The starting design is a 126-residue nanobody (VHH) that has no clearly defined way of sitting on its target, an HTH domain-containing protein from an Altiarchaeales archaeon. Every structure and binding outcome here is computed, and none has been measured.

Target: MKSELSPIDNAIVKTIKDARRPISTYKLAKETKLSWSTVNSHCYKLKSFGILDMMSKRTPFGQKKMLWSVVKRR

Starting nanobody: DVQLVESGGGLVQAGGSLRVSCAASGRPISIYVIGWFRQAPGKEREFVAAIIVGVDLPYYADSVKGRFTISRDSAKNTVYLQMNSLKPEDTAVYYCAAQSVKSLRLYFTPSGFDYWGQGTQVTVSS

The predicted pose of the binder on its target:
């Protein structure tokens, strides 16, 4: 059985695309009005499909912040 | 498993517009990347545009950016390529092709696509 992309995935990708820059899981959750955990699991699913890239940054206090962007190809 | 049928090709004057369609059957297009390739006589197939259908994410070759628009209609299980500002250099057979989103490789070459339509001729007269 093949996993399908859902309306949640579409909403997440649209939000990232509209931001035009990498965007945090927190901001995605806020913008999509979905829980952080729902957005997090869908972002990792989209990464495994090759649709999203993930970037981590450390704050000055050492906290890890995850940022998401759409994969860009020619 | 998926069957693709192109339609909408024809003869058009330079500067004109044409929309070609890729109708899919057997499987929902939402599980694929659908791409358009074109082949002029004596040349290799070249990438034109692609869309990750399930998330409406388009990609374009530099030669068509700003002139061509790829889109989907999931209800009709169909992908469209709207071609504006057509040039004689756009003359080719246009093929649609499908690649499973699960093994996505964003190097839009013919070898990356598993399912192909038969092609539709687009001719742009000067």
């Amino acid at each position: 059985m093949k996993s399908e992309l859902s309306p949640i995935d579409n909403a997440i990708v649209k939000t990232i695309k509209d931001a035009r820059r990498p965007i945090s899981t927190y901001k995605l959750a806020k913008e999509t009005k979905l829980s952080w955990s729902t957005v997090n699991s869908h972002c990792y699913k989209l990464k495994s499909f090759g649709i999203l890239d993930m970037m981590s940054k450390r704050t000055p206090f050492g906290q890890k912040k995850m940022l998401w962007s759409v994969v860009k190809r020619r | 498993d998926v069957q693709l049928v192109e339609s909408g090709g024809g003869l058009v004057q330079a500067g004109g517009s044409l929309r070609v369609s890729c109708a899919a059957s057997g499987r929902p297009i939402s599980i694929y990347v659908i791409g358009w390739f074109r082949q002029a006589p004596g040349k290799e197939r070249e990438f034109v545009a692609a869309i990750i259908v399930g998330v409406d994410l388009p990609y374009y070759a530099d030669s068509v950016k700003g002139r061509f628009t790829i889109s989907r209609d999931s209800a009709k299980n169909t992908v469209y390529l709207q071609m504006n500002s057509l040039k004689p250099e756009d003359t080719a057979v246009y093929y649609c092709a499908a690649q499973s989103v699960k093994s996505l490789r964003l190097y839009f070459t013919p070898s990356g696509f598993d399912y192909w339509g038969q092609g539709t001729q687009v001719t742009v007269s000067s």

Residues are numbered sequentially along each chain, not by an antibody scheme. All mutations are in the nanobody, and each round is built on the best design so far and compared with it.

Round 1, L57E+Y107G, is predicted to impair binding. It puts a negative charge in place of a CDR2 leucine and strips an aromatic ring from CDR3. Neither the parent nor the variant docks reliably, so there are no contacts to explain the result.

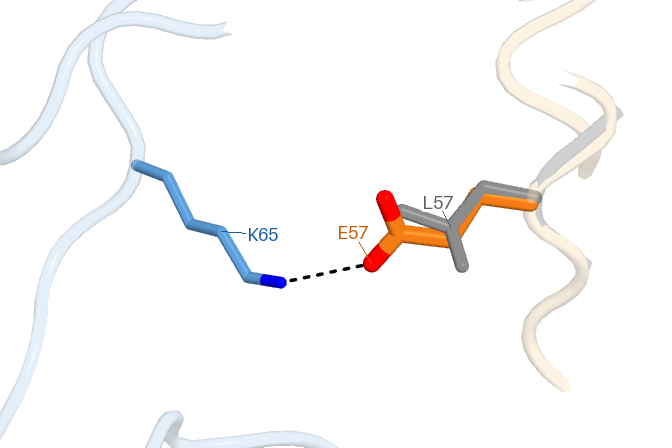
L57E near target Lys65, with the designs superposed, the old side chain in gray, the new one in orange and the target in blue. Throughout, dashed lines are the polar contacts of just the one model drawn; a bond that most other predictions lack is treated as absent in the text.

Round 2 tries G54S+P58M in CDR2, and predicted binding is impaired. Replacing a glycine and a proline changes which shapes a loop can adopt, but with the placement still uncertain, the cause is unknown.

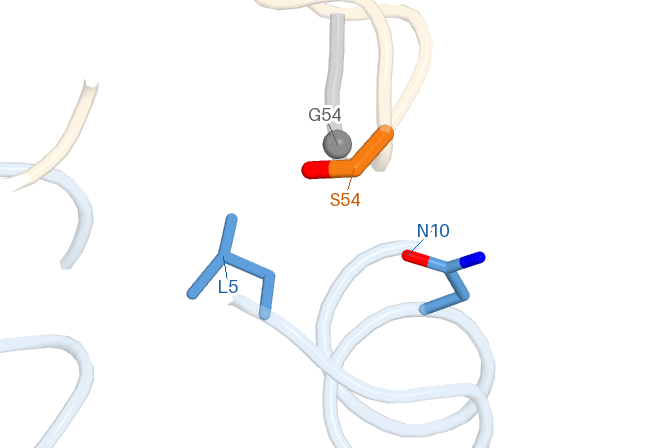
G54S beside target Leu5 and Asn10.

In round 3, I52M alone is expected to impair binding. A branched CDR2 side chain becomes longer and more flexible while staying hydrophobic. Again, no dependable interface emerges to show why.

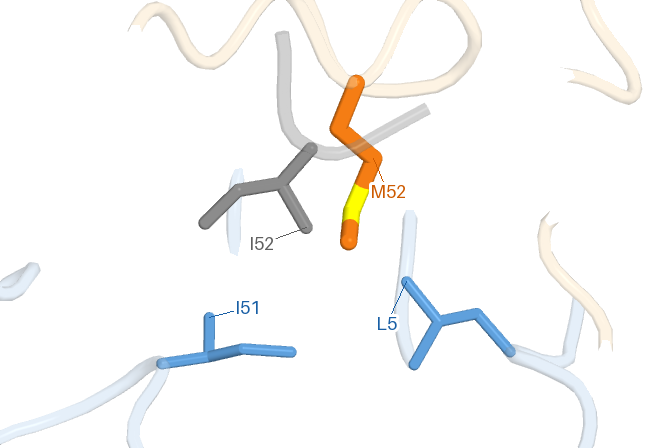
I52M beside target Leu5 and Ile51.

G54R+V101R, in round 4, also impairs modelled binding. Bulky, positively charged arginines in CDR2 and CDR3 leave the nanobody without a settled position, and the starting sequence remains the best design so far.

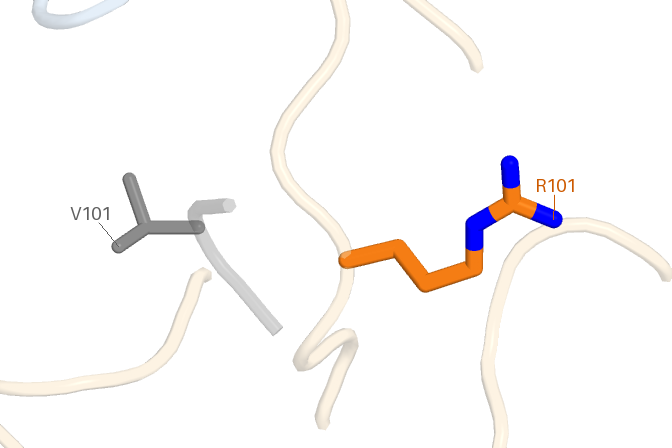
V101R with the designs superposed and no target residue close enough to draw.

Round 5 brings L104M+R105S+T109I in CDR3 and is predicted to improve binding. The nanobody now takes up a defined position, with Met104 against target Phe49 and Ile51, nonpolar partners that suit a flexible, hydrophobic side chain. Ser105 and Ile109 make no consistent contact with the target. Methionine is the tempting explanation, but removing an arginine near a lysine- and arginine-rich stretch of the target could matter too, and the effects cannot be separated. All three mutations carry forward.

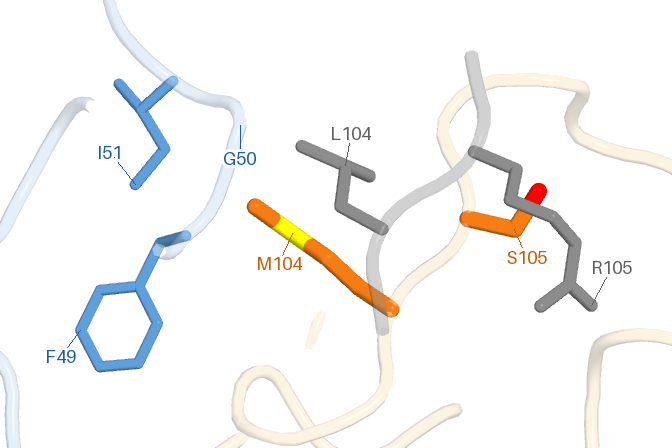
L104M+R105S with target Phe49, Gly50 and Ile51.

Round 6 adds S100N+L106R, which is predicted to improve binding greatly. The mutated CDR3 residues offer little explanation. Position 100 has no lasting contact before or after, and where Leu106 rests against target Val71 and Arg73, Arg106 only grazes Arg73 and Arg74.

The gains appear elsewhere. Nanobody Leu57 now meets target Val13, the Ser105 backbone hydrogen-bonds to target Arg73, and Met104 leaves target Ile51 and lies against Arg73. This suggests that the loops settle into a better overall fit. Both mutations are kept.

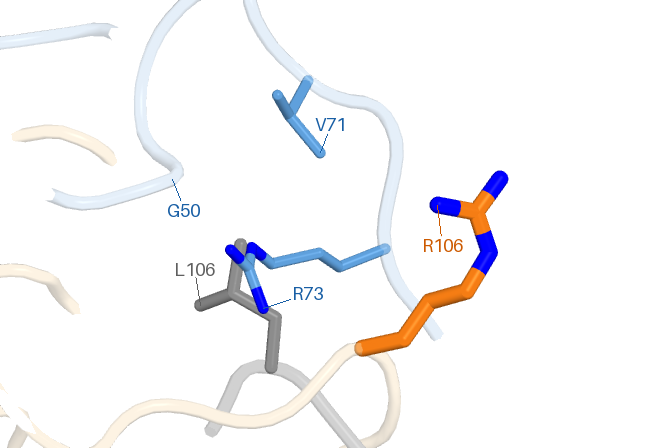
L106R with target Gly50, Val71 and Arg73.

In round 7, G54S+M104G+R106G severely impairs predicted binding. In the parent, Met104 lies against target Arg73, Arg106 brushes Arg73 and Arg74, and Gly54 lightly contacts Leu5 and Asn10. The variant has no reliable placement. Two new glycines remove side chains and probably loosen CDR3, though the serine may contribute as well.

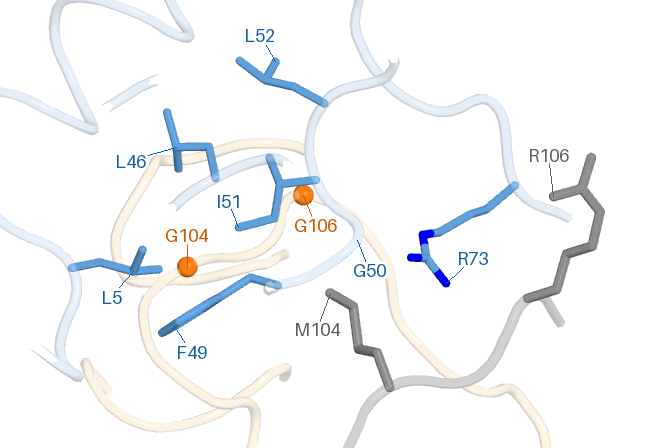
M104G+R106G in an overlay of the designs, with target residues including Phe49, Gly50, Ile51 and Arg73.

Round 8, G54S+S105L+R106G, is expected to impair binding sharply. Met104 stays this time, yet the defined docking still disappears. The parent's Ser105 bonds to target Arg73 through its backbone, which leucine could do in principle, so altered loop shape is one plausible cause. The two mutations shared with round 7 are equally suspect.

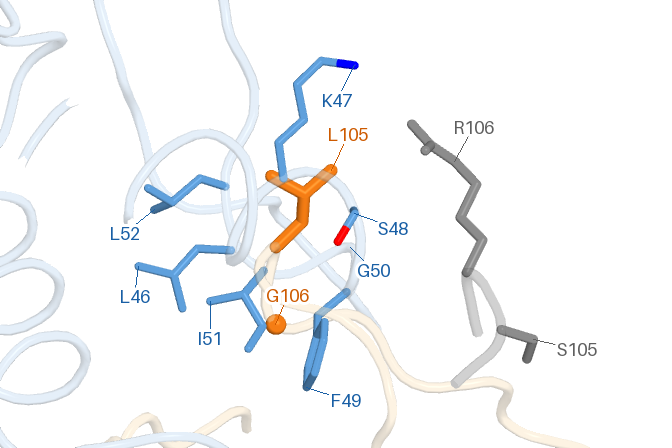
S105L+R106G in an overlay of the designs, with the target stretch from Leu46 to Leu52.

With V101T+Y107V+F108E in round 9, computed binding is heavily impaired. Beforehand, Val101 sits against target Leu5 and Phe49, Tyr107 skims Arg74, and Phe108 leans on Arg73 while sharing a backbone-to-backbone hydrogen bond with Arg74. Afterwards no arrangement is trustworthy. Threonine brings a hydroxyl to a nonpolar patch, and glutamate gives up a broad ring that can lie along an arginine. Either could account for the loss.

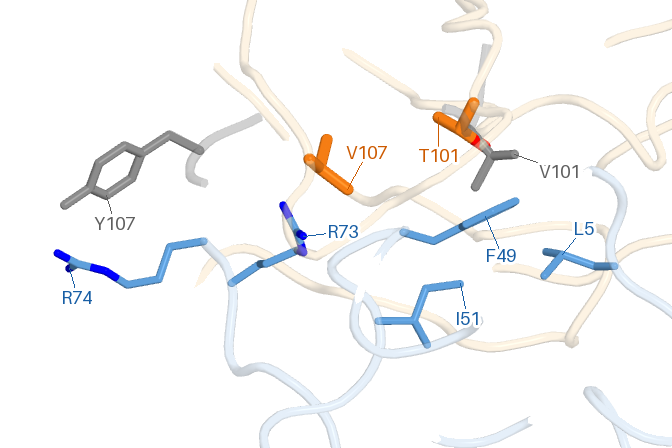
V101T+Y107V in an overlay of the designs, with target Leu5, Phe49, Ile51, Arg73 and Arg74.

Round 10 makes V55P+S105G, and the prediction is a large impairment of binding. Val55 in CDR2 nestles among target Leu5, Asp9, Asn10, Val13 and Ile51, while Ser105 supplies its backbone bond to Arg73. The variant no longer docks convincingly. Proline restricts one loop and glycine frees the other, so either contact could be disturbed.

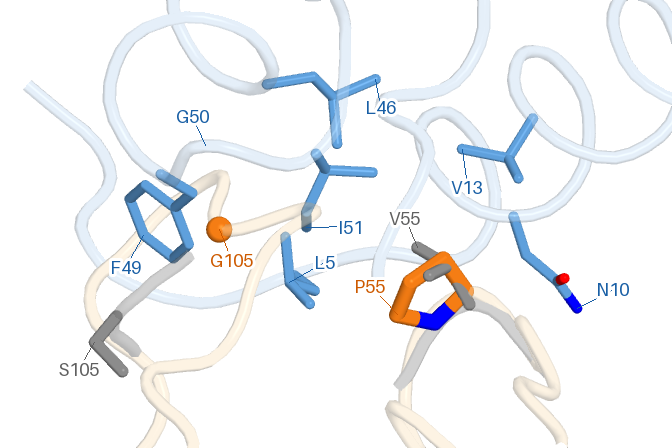
V55P+S105G in an overlay of the designs, with target residues including Leu5, Asn10, Val13 and Ile51.

I31T+Y59R+F108M, round 11, is predicted to impair binding badly. Ile31 in CDR1 only just reaches target Glu4, but Tyr59 in CDR2 hydrogen-bonds to the backbone of target Val71 and lies along Lys72 and Arg73, with Phe108 also against Arg73. The variant's position is unresolved. Losing both rings and bringing a positive charge to this basic segment is a likely reason, though no mutation is tested alone.

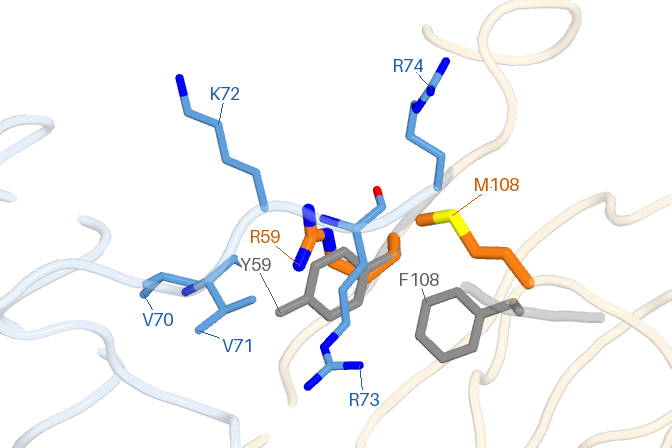
Y59R+F108M in an overlay of the designs, with target Val70 through Arg74.

Round 12 is the single mutation V55T, which strongly impairs modelled binding. Of valine's target partners, Leu5, Asp9, Asn10, Val13 and Ile51, threonine keeps only Val13. The two side chains are almost the same shape, with a hydroxyl replacing a methyl group. The natural inference is that this site needs a nonpolar residue, since burying a hydroxyl is costly unless it finds a hydrogen-bond partner.

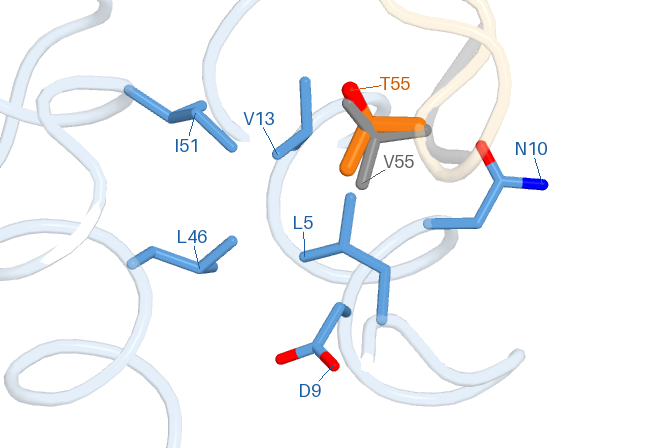
V55T among target Leu5, Asp9, Asn10, Val13, Leu46 and Ile51.

In round 13, I52L+Y107M is expected to impair binding by a wide margin. The parent has Ile52 against target Ile51 and Tyr107 at the fringe by Arg74, whereas the variant cannot be placed with confidence. Leucine is as hydrophobic as isoleucine but branches differently. Together with round 3, this hints that shape matters at position 52, although Met107 may share the blame.

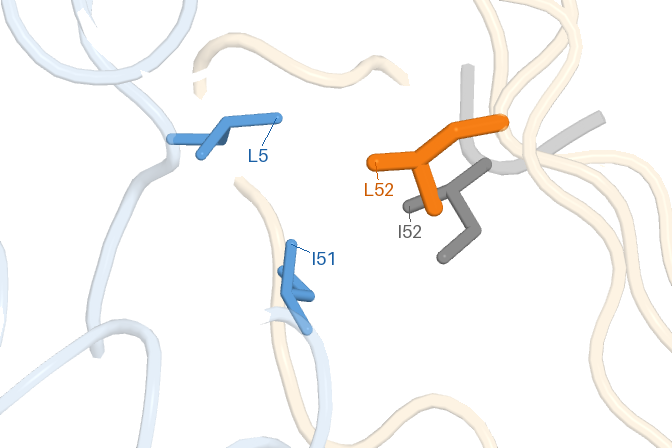
I52L beside target Leu5 and Ile51.

Round 14 combines V55Y+S105P, and predicted binding is greatly impaired. The Val55 cluster and the Ser105 backbone bond give way to an uncertain arrangement. Tyrosine is probably too large for the space valine fills, while proline removes a backbone NH and constrains CDR3.

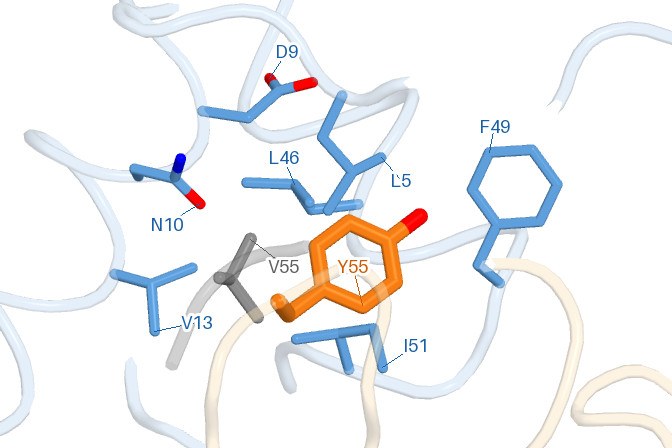
V55Y among target residues including Leu5, Val13, Leu46, Phe49 and Ile51.

Y107D on its own, in round 15, is predicted to improve binding. Tyr107 has only a glancing contact with target Arg74, and Asp107 has no persistent contact at all. Nanobody Phe108 even loses its backbone hydrogen bond with Arg74, so the contacts do not explain the gain. A negative charge may be favorable at a distance from target Lys72, Arg73 and Arg74, or aspartate may simply suit the loop. The mutation joins the best design so far.

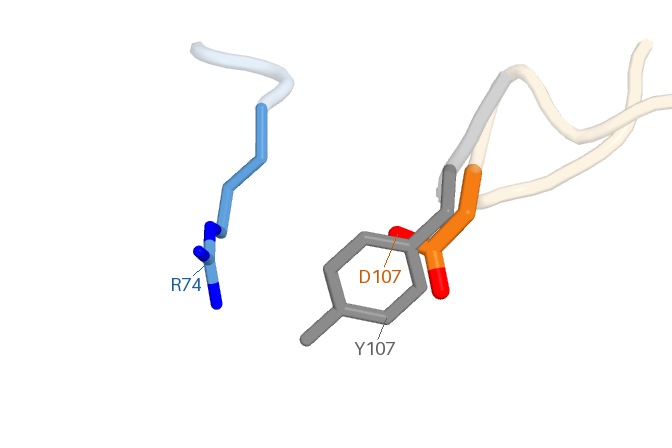
Y107D near target Arg74.

Round 16 tests V55D, which severely impairs computed binding. Valine's contacts around target Leu5, Val13 and Ile51 are replaced by no dependable docking at all. Aspartate would have to bury a charge among those hydrophobic residues, close to the like-charged target Asp9. That fits the preference suggested by threonine.

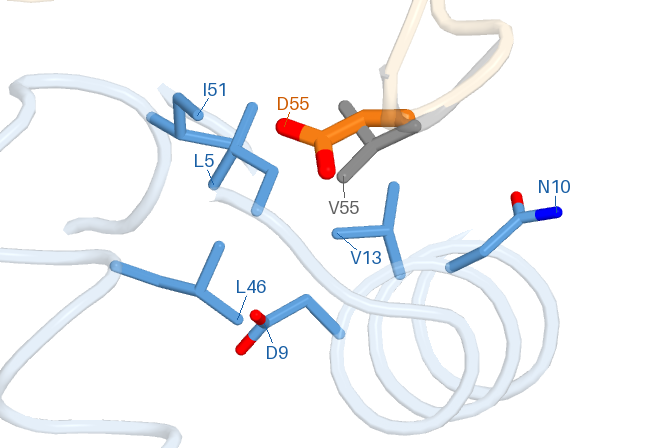
V55D in an overlay of the designs, with target Leu5, Asp9, Asn10, Val13, Leu46 and Ile51.

In round 17, M104E is predicted to impair binding greatly. In the best design so far, Met104 rests on target Gly50 and Arg73, but Glu104 holds no stable contact. The backbone bond from nanobody Arg106 to target Arg73 also goes, and a new contact between nanobody Phe47 and target Arg74 does not make up for it. Methionine's nonpolar surface seems more useful here than a charge opposite to the arginine's.

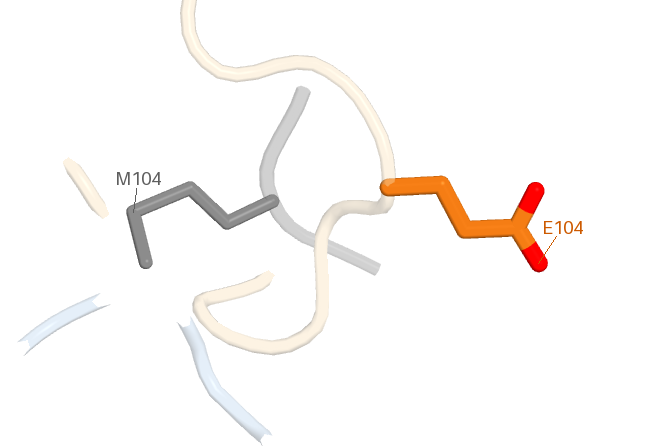
M104E with the designs superposed and no target residue close enough to draw.

The best design overall is the one from round 15, carrying S100N+L104M+R105S+L106R+Y107D+T109I. Its predicted binding is far better than that of the starting nanobody, and its interface is modelled with confidence.

Final nanobody: DVQLVESGGGLVQAGGSLRVSCAASGRPISIYVIGWFRQAPGKEREFVAAIIVGVDLPYYADSVKGRFTISRDSAKNTVYLQMNSLKPEDTAVYYCAAQNVKSMSRDFIPSGFDYWGQGTQVTVSS

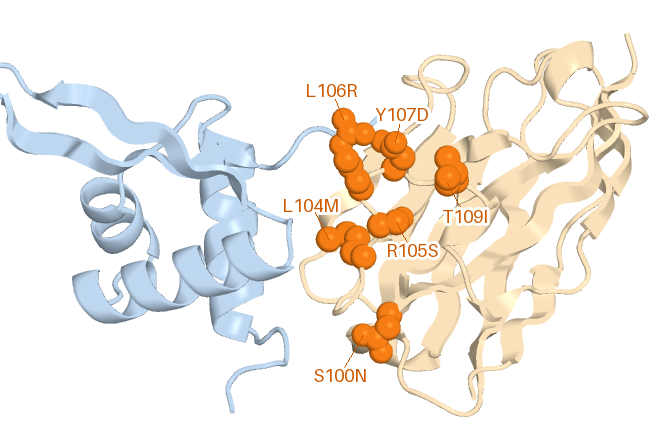
The whole final complex, with the target in pale blue, the nanobody in pale orange and the side chains that differ from the start as orange spheres.

The predictions favor a binder that covers two neighboring parts of this target. The first is the hydrophobic patch formed by target Leu5, Val13, Phe49 and Ile51, which takes aliphatic side chains from nanobody Ile52, Val55, Leu57 and Val101. The evidence is clearest at position 55, where valine beats both threonine and aspartate in single mutations. Around the patch, nanobody Lys102 hydrogen-bonds to target Ser3 and lies against Phe49, and the Asp56 backbone bonds to target Lys17, though neither position is varied.

The second is the target's basic tail, centered on Arg73. Here the models favor aromatic rings at nanobody positions 59 and 108, methionine at 104, and a CDR3 shape that lets the backbones of Ser105 and Arg106 hydrogen-bond to Arg73. Aspartate is favored at 107, outside the direct contacts.

The predictions argue against polar or charged residues at 55 and against glutamate at 104, however attractive the nearby arginine looks. With less certainty, because those mutations come in combinations, they also disfavor a bulky ring or proline at 55, glycine or proline within positions 104 to 106, and giving up the aromatic rings that meet the target's tail.